Researcher: The target is a DnaA-like protein from Dysgonomonas: MLEDKILKPQLTDLQHIPMLYDWHKSIASEIKDFPDKDSTEYKQVFLFCILILYCPRALTDDFMIRGLRQHLAILFNLSPSHISNLIKNISFYYKKYSKFRNDCDTVLAEIQFRIEKRILELIQRK

The starting nanobody is: QVQLVESGGGLVQAGGSLRLSCAASGFTVSRYSMAWFRRAPGKEREFVAYIYATGGRTEYTDSVKGRFTISRDHAKNTVSLQMNSLRPEDTAVYYCAKYEIIGGRYRSYWGQGTRVTVSA

In silico complex, binder last:
Amino acid sequence: MLEDKILKPQLTDLQHIPMLYDWHKSIASEIKDFPDKDSTEYKQVFLFCILILYCPRALTDDFMIRGLRQHLAILFNLSPSHISNLIKNISFYYKKYSKFRNDCDTVLAEIQFRIEKRILELIQRK
Amino acid sequence: QVQLVESGGGLVQAGGSLRLSCAASGFTVSRYSMAWFRRAPGKEREFVAYIYATGGRTEYTDSVKGRFTISRDHAKNTVSLQMNSLRPEDTAVYYCAKYEIIGGRYRSYWGQGTRVTVSA
């Protein structure tokens, strides 16, 4: 299940992260019983999605691509070590807690849908 | 390595149906956006149908809406194009394509194509 999502990264341009967070906020606002926007869980759902998109190895290994932790720290106004602490248990929470897993799957699917729609828009240009 | 092999093309009378198939190897079709394109004689390749990896949503060029259906079969690792109510203007070589984004740029992989001829 999680192993099926851990492939190669789909994105590398870290400058897109604020746009992806805007998408996350928009998607989260339409999900019933989604964690409160000030909660740790709210951030961790987004962090799950970012790791799948940019650095899926971080979910299985002690590995992080250059600059990702710093971009996330700036985005959330947190220290890089605080970002590491938030990430530390995401894989375990995803495997253990069905509500967290379902929220992650829903948000990731909608983010990926928006990425794929971008591909379609490029395809349709002539 | 990624391979896409189209089949199911042939000669059919106007008003008839064909089902094209695209056998994929080297990847799982349900994890990527897939598309059908066609190239008519003397024309540029044009978009026909697209199926999203996520949720199985589909999009079509206007001239085939209601007549063509893109689908995939996870068990067979194939993408199909059901073509109904065929017209002479549907005559083309049909290509299956796989799309992915790597490094913020999209990449496309193409099959060799299968020829469809629709007679009046």
């Amino acid at each position: 299940m999680l192993e099926d999502k851990i492939l190669k990264p789909q994105l590398t341009d870290l400058q897109h992260i604020p746009m992806l967070y805007d998408w996350h906020k928009s998607i989260a606002s339409e999900i019933k019983d989604f964690p409160d926007k000030d909660s740790t869980e709210y951030k961790q759902v987004f962090l799950f999605c970012i790791l799948i998109l940019y650095c899926p190895r971080a979910l299985t290994d002690d590995f992080m691509i250059r600059g990702l932790r710093q971009h996330l720290a700036i985005l959330f106004n947190l220290s890089p070590s605080h970002i590491s602490n938030l990430i530390k248990n995401i894989s375990f929470y995803y495997k253990k807690y069905s509500k967290f897993r379902n929220d992650c799957d829903t948000v990731l699917a909608e983010i990926q849908f928006r990425i794929e729609k971008r591909i379609l828009e490029l395809i349709q240009r002539k | 390595q990624v391979q896409l092999v189209e089949s199911g093309g042939g000669l059919v009378q106007a008003g008839g149906s064909l089902r094209l198939s695209c056998a994929a190897s080297g990847f799982t079709v349900s994890r990527y956006s897939m598309a059908w394109f066609r190239r008519a004689p003397g024309k540029e390749r044009e978009f026909v149908a697209y199926i999203y990896a996520t949720g199985g949503r589909t999009e079509y060029t206007d001239s085939v809406k209601g007549r063509f259906t893109i689908s995939r079969d996870h068990a067979k690792n194939t993408v199909s194009l059901q073509m109904n109510s065929l017209r002479p203007e549907d005559t083309a070589v049909y290509y299956c394509a796989k799309y992915e984004i790597i490094g913020g740029r999209y990449r496309s992989y193409w099959g060799q194509g299968t020829r469809v001829t629709v007679s009046a």

Modeller: Every structure and binding outcome here is computed rather than measured.

Researcher: Numbering sequentially along each chain, how's binding affected by changing the binder's Ala53 to His?

Modeller: It isn't, really, in the predictions, so the starting design remains the incumbent. This CDR2 residue hydrogen-bonds to target Glu116 through its backbone. His keeps that bond, adds another from its side chain and rests against target Gln112 and Glu116, with no evident benefit.

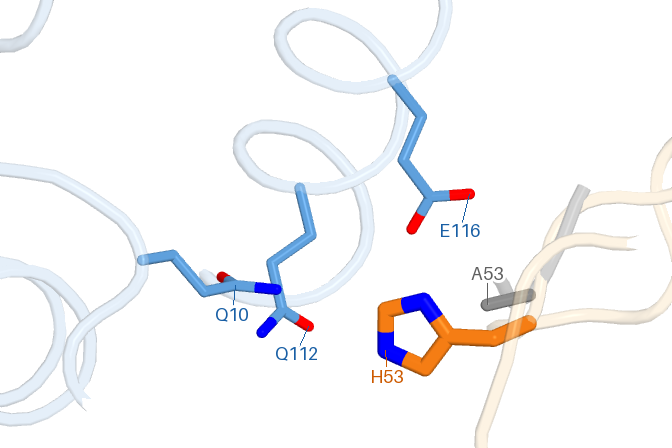
Binder Ala53 (gray) to His (orange), with target Gln10, Gln112 and Glu116 in blue. Throughout, dashed lines are the polar contacts of just the one model drawn; some don't hold up in repeat predictions, and the text doesn't count them.

Researcher: If we changed Tyr52 to Trp, would binding suffer?

Modeller: Yes, predicted binding would suffer badly. In CDR2, Tyr52 lies against target Phe113, Glu116, Lys117 and Leu120. The mutant cannot be placed reliably, so it is only an inference that the larger ring doesn't fit.

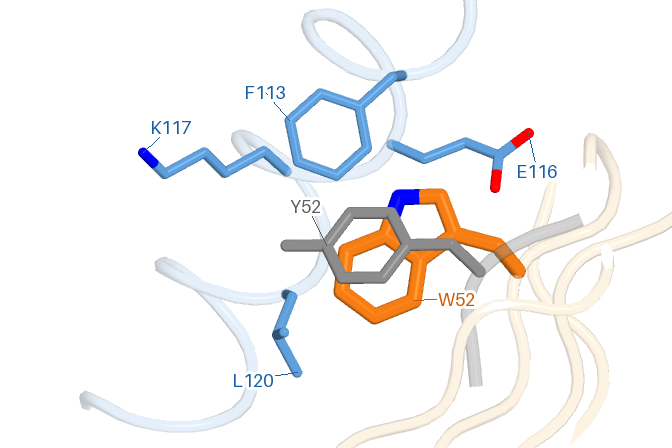
Tyr52 to Trp, with target Phe113, Glu116, Lys117 and Leu120.

Researcher: Suppose Tyr52 to Glu were introduced. What would happen?

Modeller: Binding would be expected to weaken greatly. Again there is no trustworthy pose, but a carboxylate is plausibly a poor substitute for a ring beside the target's hydrophobic Phe113 and Leu120 and acidic Glu116.

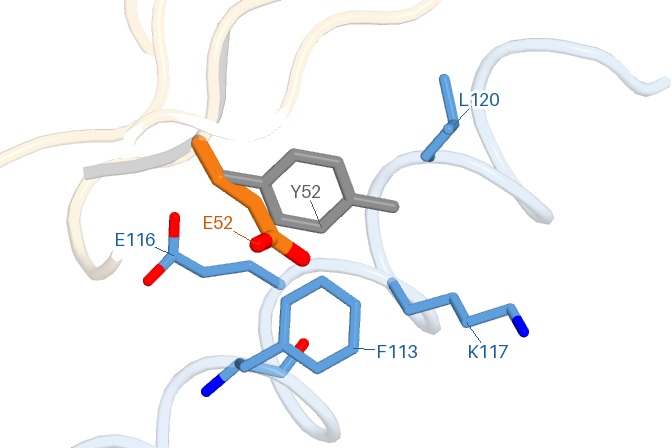
Tyr52 to Glu, laid onto the earlier design's pose, with target Phe113, Glu116, Lys117 and Leu120.

Researcher: Judge the Arg31 to Gly mutant: does binding drop?

Modeller: No, modelled binding holds steady, and Arg stays. In CDR1, it hydrogen-bonds to the backbone of target Asp4 and touches target Leu7. Gly gives up both, while binder Glu59 gains a salt bridge to target Lys117. Arg's contacts appear dispensable, or easily offset.

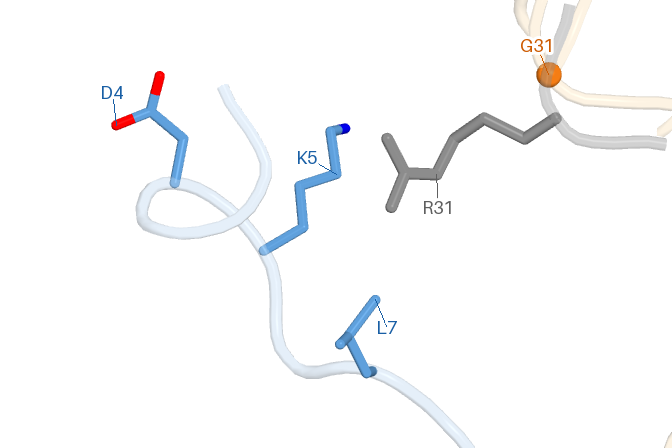
Arg31 to Gly, with target Asp4, Lys5 and Leu7.

Researcher: Would Arg31 to Ile bind weaker than the incumbent, or stronger?

Modeller: Weaker, by prediction. Ile touches target Asp4 but loses the hydrogen bond and the Leu7 contact. Gly loses those without penalty, so the contacts don't explain this result.

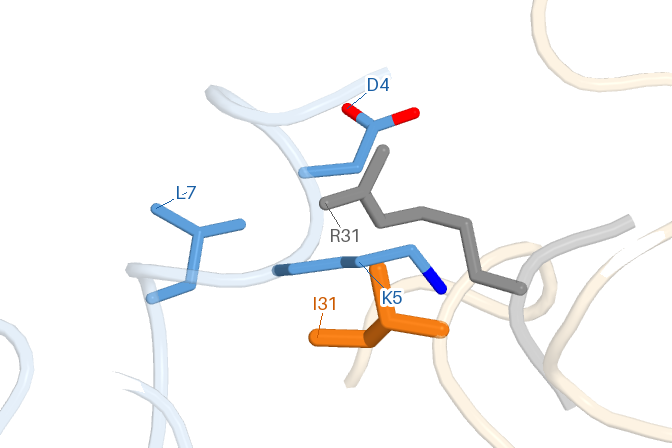
Arg31 to Ile, with target Asp4, Lys5 and Leu7.

Researcher: What does Arg31 to Trp do to binding?

Modeller: Nothing notable in the model, so Arg is kept. Trp trades the Arg contacts for packing against target Asp4 and Lys5, and binder Gly103 gains a backbone hydrogen bond with target Pro9. Bulk alone therefore seems not to be Ile's problem.

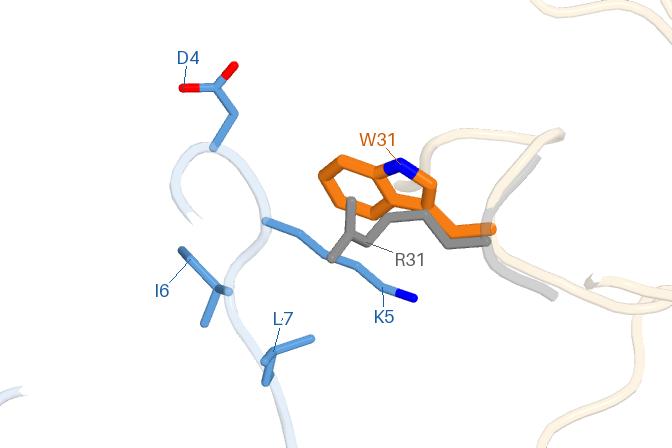
Arg31 to Trp, with target Asp4, Lys5, Ile6 and Leu7.

Researcher: How's binding affected by Tyr50 to Phe?

Modeller: Positively, by prediction, and this mutant becomes the incumbent. The CDR2 ring still meets target Leu120 and Ile123, but its hydrogen bond to the target's Glu116 backbone goes, as does binder Arg31's to target Asp4. This hydrophobic patch may prefer a plain ring, since burying a hydroxyl can cost more than its bond repays.

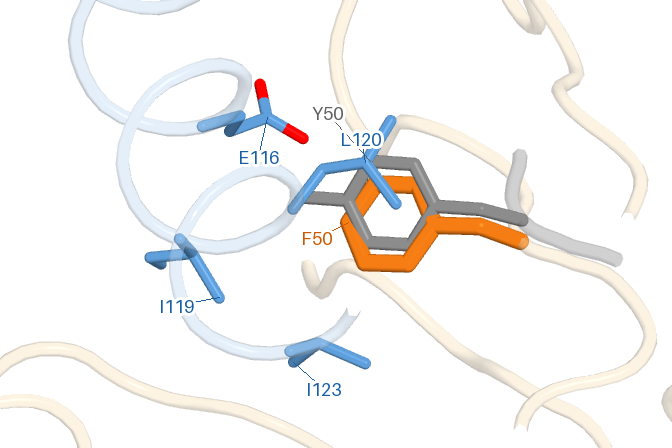
Tyr50 to Phe, with target Glu116, Ile119, Leu120 and Ile123.

Researcher: If we changed Tyr99 to Asp, would binding suffer?

Modeller: Yes, computed binding would suffer. Either residue at this CDR3 position touches target Ile119 and Ile123, but Asp puts a charge against them, which is probably costly. Binder Arg57 also loses its salt bridge to target Glu110, and extra packing by binder Phe50 and Ile101 does not compensate.

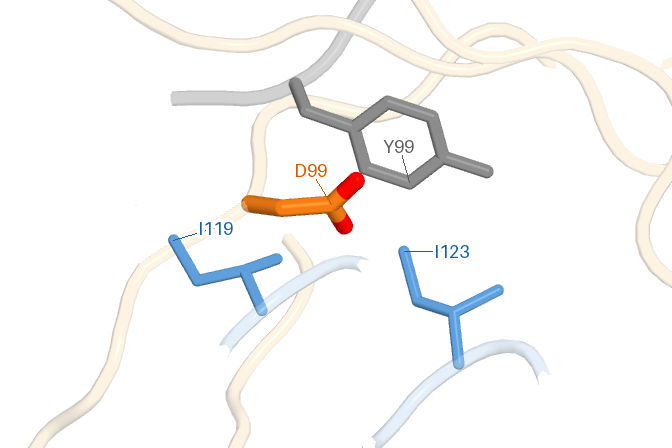
Tyr99 to Asp, with target Ile119 and Ile123.

Researcher: Suppose Ser108 to Glu were introduced. What would happen?

Modeller: Predicted binding would improve, making this the incumbent. Ser108, in CDR3, has no lasting target contact, whereas the longer, negative Glu forms a salt bridge with target Lys126, a likely source of the gain. Binder Ile101 also reaches target Glu116, and binder Gly103 pairs its backbone with that of target Gln10.

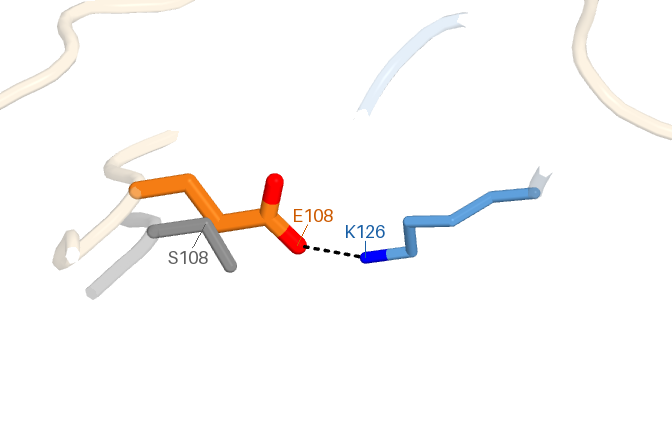
Ser108 to Glu, with target Lys126.

Researcher: Judge Tyr99 to Ile together with Arg107 to Tyr: does binding drop?

Modeller: No, it climbs sharply in the model, and both CDR3 mutations join the incumbent. Ile99 touches target Ile123 as Tyr does, position 107 has no steady contact either way, and binder Gly103 loses a hydrogen bond to target Thr12. These contacts don't explain the gain, and neither mutation can be credited alone.

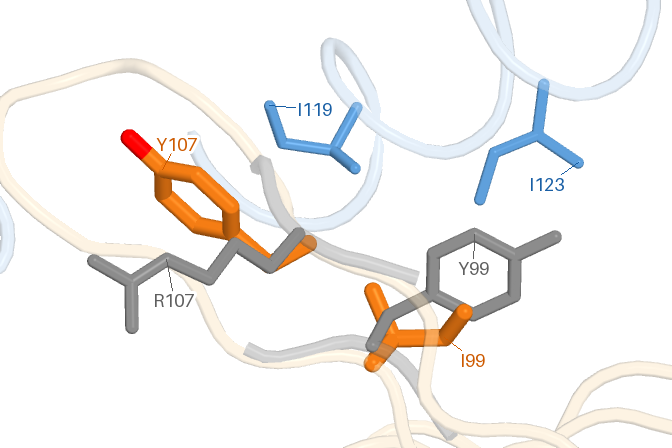
Tyr99 to Ile and Arg107 to Tyr, with target Ile119 and Ile123.

Researcher: Would Tyr106 to Ile bind weaker than the incumbent, or stronger?

Modeller: Much weaker, by prediction. In CDR3, Tyr106 covers target Ile119, Leu122 and Ile123 and hydrogen-bonds to Lys126. Ile keeps only Ile119 and Leu122, and binder Ile101 comes away from target Ile115 and Glu116. Tyr seems suited to a hydrophobic surface with a polar edge.

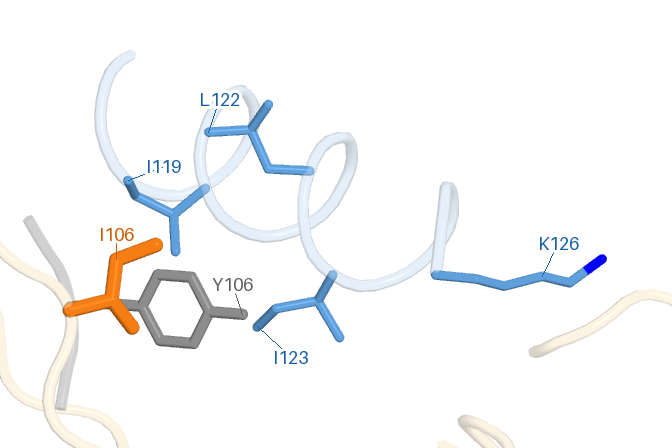
Tyr106 to Ile, with target Ile119, Leu122, Ile123 and Lys126.

Researcher: What does Tyr52 to Phe do to binding?

Modeller: Nothing notable; predicted binding holds steady and Tyr stays. Phe preserves the packing against target Phe113, Glu116, Lys117 and Leu120. Taken with Trp and Glu, this suggests that a ring of this size matters and the hydroxyl does not.

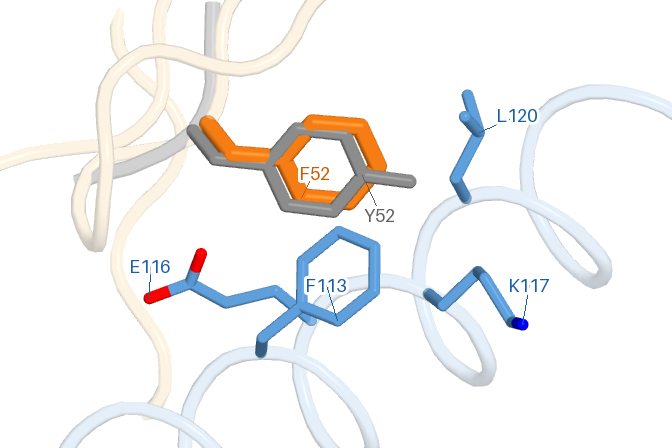
Tyr52 to Phe, with target Phe113, Glu116, Lys117 and Leu120.

Researcher: How's binding affected by Arg31 to Phe plus Glu100 to Tyr?

Modeller: Very negatively, as modelled. Arg31's hydrogen bond, now to the target's Ile6 backbone, and its contact with target Leu7 give way to packing against Asp4 and Lys5. In CDR3, Glu100 grazes target Lys8, while Tyr finds no steady partner. Binder Glu59 also loses its salt bridge to target Lys117, and binder Ile101 loses some packing. The two mutations' effects cannot be separated.

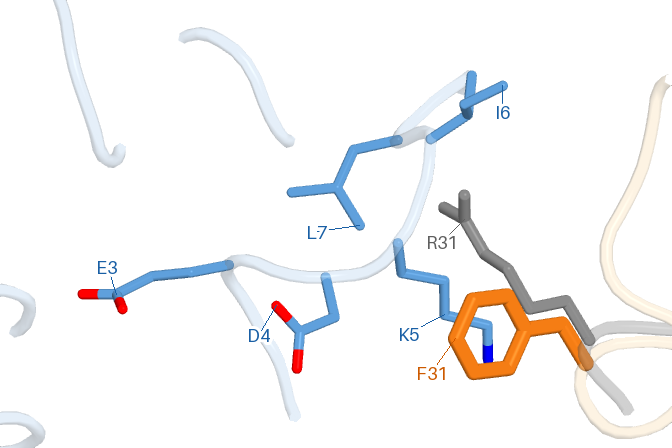
Arg31 to Phe, with target Glu3 through Leu7.

Researcher: If we combined Arg31 to Phe with Tyr52 to Leu, would binding suffer?

Modeller: Yes, severely, by prediction. Phe31 again shifts to target Asp4 and Lys5. Leu52 keeps target Phe113 and Glu116 but misses Lys117 and Leu120. That fits a need for the ring, although Phe31, never tried alone, may contribute.

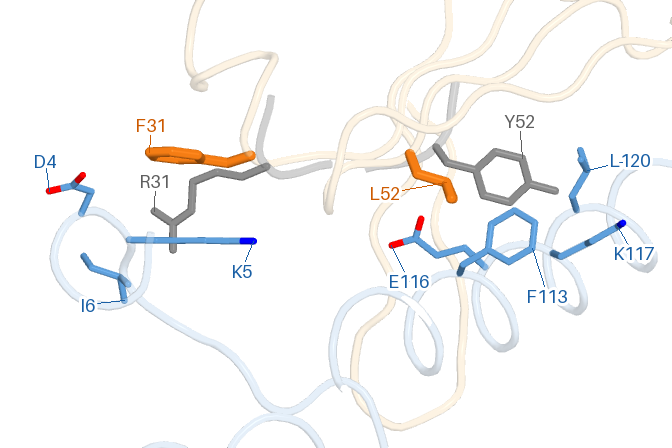
Arg31 to Phe and Tyr52 to Leu, with target residues including Asp4, Lys5, Phe113 and Leu120.

Researcher: Suppose Ile102 to Asp were introduced. What would happen?

Modeller: Binding would be expected to weaken. Ile102, in CDR3, leans on target Lys8, whereas Asp only brushes Lys8, Pro9 and Gln10. Binder Glu100 gains a salt bridge to that lysine, but binder Ile101 loses target Ile115. Nonpolar packing may matter more here than added charge.

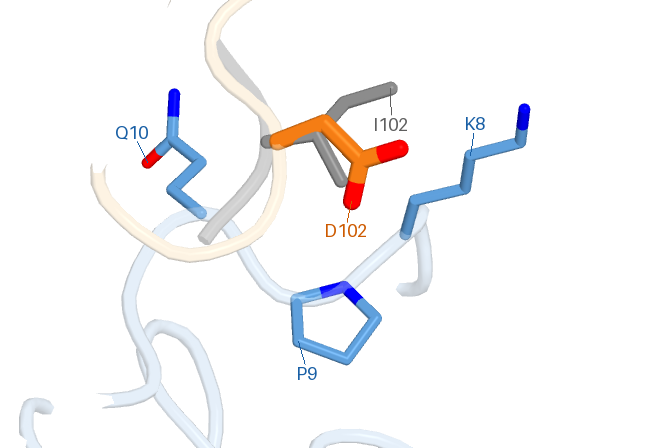
Ile102 to Asp, with target Lys8, Pro9 and Gln10.

Researcher: Judge Thr54 to Ile with Ile102 to Thr: does binding drop?

Modeller: Yes, computed binding drops. In CDR2, Ile54 retains packing against target Ala109 and Gln112 and the backbone bond to Glu116, but lacks the hydroxyl that also bonds to that glutamate. Thr102 swaps target Lys8 for a hydrogen bond to the Pro9 backbone, and binder Gly103 loses its bond with target Gln10. Either mutation could be responsible.

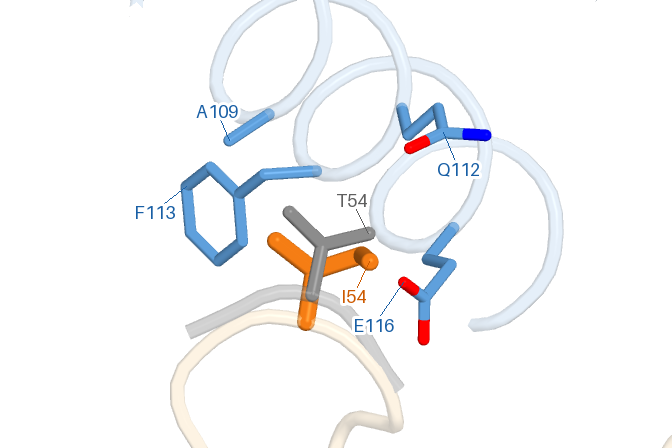
Thr54 to Ile, with target Ala109, Gln112, Phe113 and Glu116.

Researcher: Would Arg57 to Lys bind weaker than the incumbent, or stronger?

Modeller: Neither; the predictions are roughly equal, so Arg stays. This CDR2 residue still touches target Phe113 but loses its salt bridge to Glu110, and binder Glu59 loses its own to target Lys117. Neither bridge appears essential.

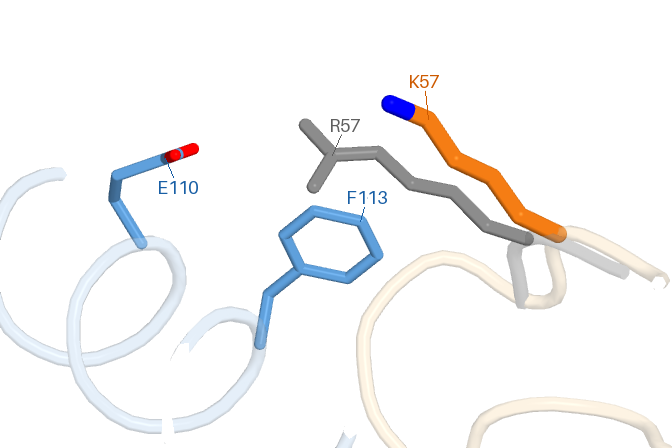
Arg57 to Lys, with target Glu110 and Phe113.

Researcher: What does Glu108 to Trp do to binding?

Modeller: It greatly weakens predicted binding. Trp exchanges the salt bridge with target Lys126 for contact with Ile123. Binder Ile99 loses that same isoleucine and binder Tyr52 loses target Leu120, so crowding may compound the missing charge.

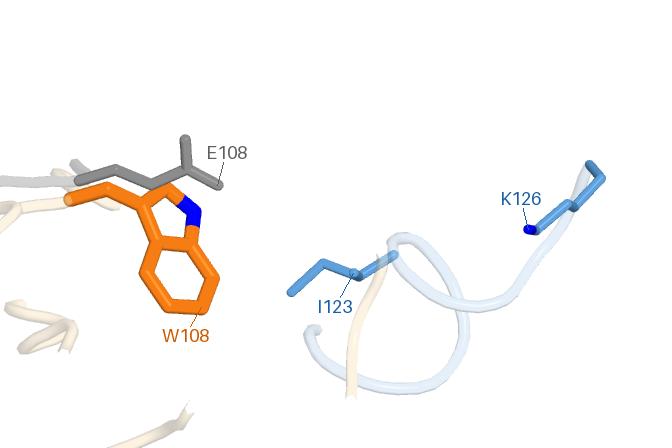
Glu108 to Trp, with target Ile123 and Lys126.

Researcher: Which design ranks best overall?

Modeller: The incumbent, carrying Tyr50 to Phe, Tyr99 to Ile, Arg107 to Tyr and Ser108 to Glu, is predicted to bind far better than the start, with a confidently modelled interface. Its sequence is: QVQLVESGGGLVQAGGSLRLSCAASGFTVSRYSMAWFRRAPGKEREFVAFIYATGGRTEYTDSVKGRFTISRDHAKNTVSLQMNSLRPEDTAVYYCAKIEIIGGRYYEYWGQGTRVTVSA

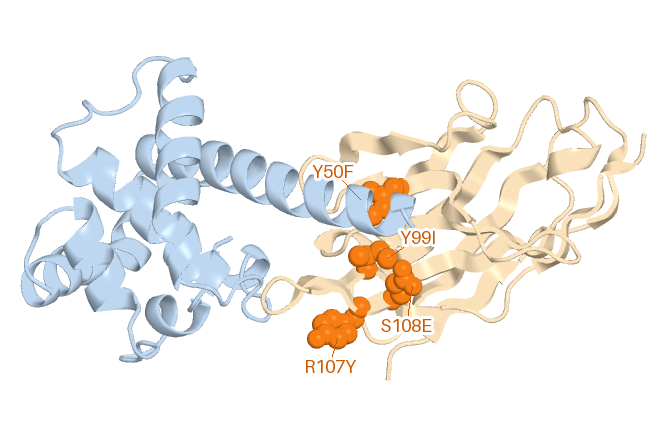
The final complex, with the target pale blue, the binder pale orange and side chains that differ from the start as orange spheres.

Researcher: What does this target want from a binder?

Modeller: The predictions favor hydrophobic cover along the target's helix from Phe113 to Ile123. On the binder, that means Phe at 50, Tyr or Phe at 52 and Tyr at 106, alongside Ile101 and the framework's Phe37 and Phe47. Ile99 and Tyr107 are favored as a pair.

Around that core, they favor binder Glu108 opposite target Lys126. The best model also has binder Ser33, Thr54 and the Ala53 backbone hydrogen-bonding to target Glu116, while binder Ile102 and the backbones of Gly103 and Gly104 hold the target's loop from Lys8 to Gln10.

Binder positions 31, 53 and 57 tolerate some change without gaining from it. The predictions argue against Asp at 99 or 102, Trp or Glu at 52, Ile at 31 or 106, and Trp at 108.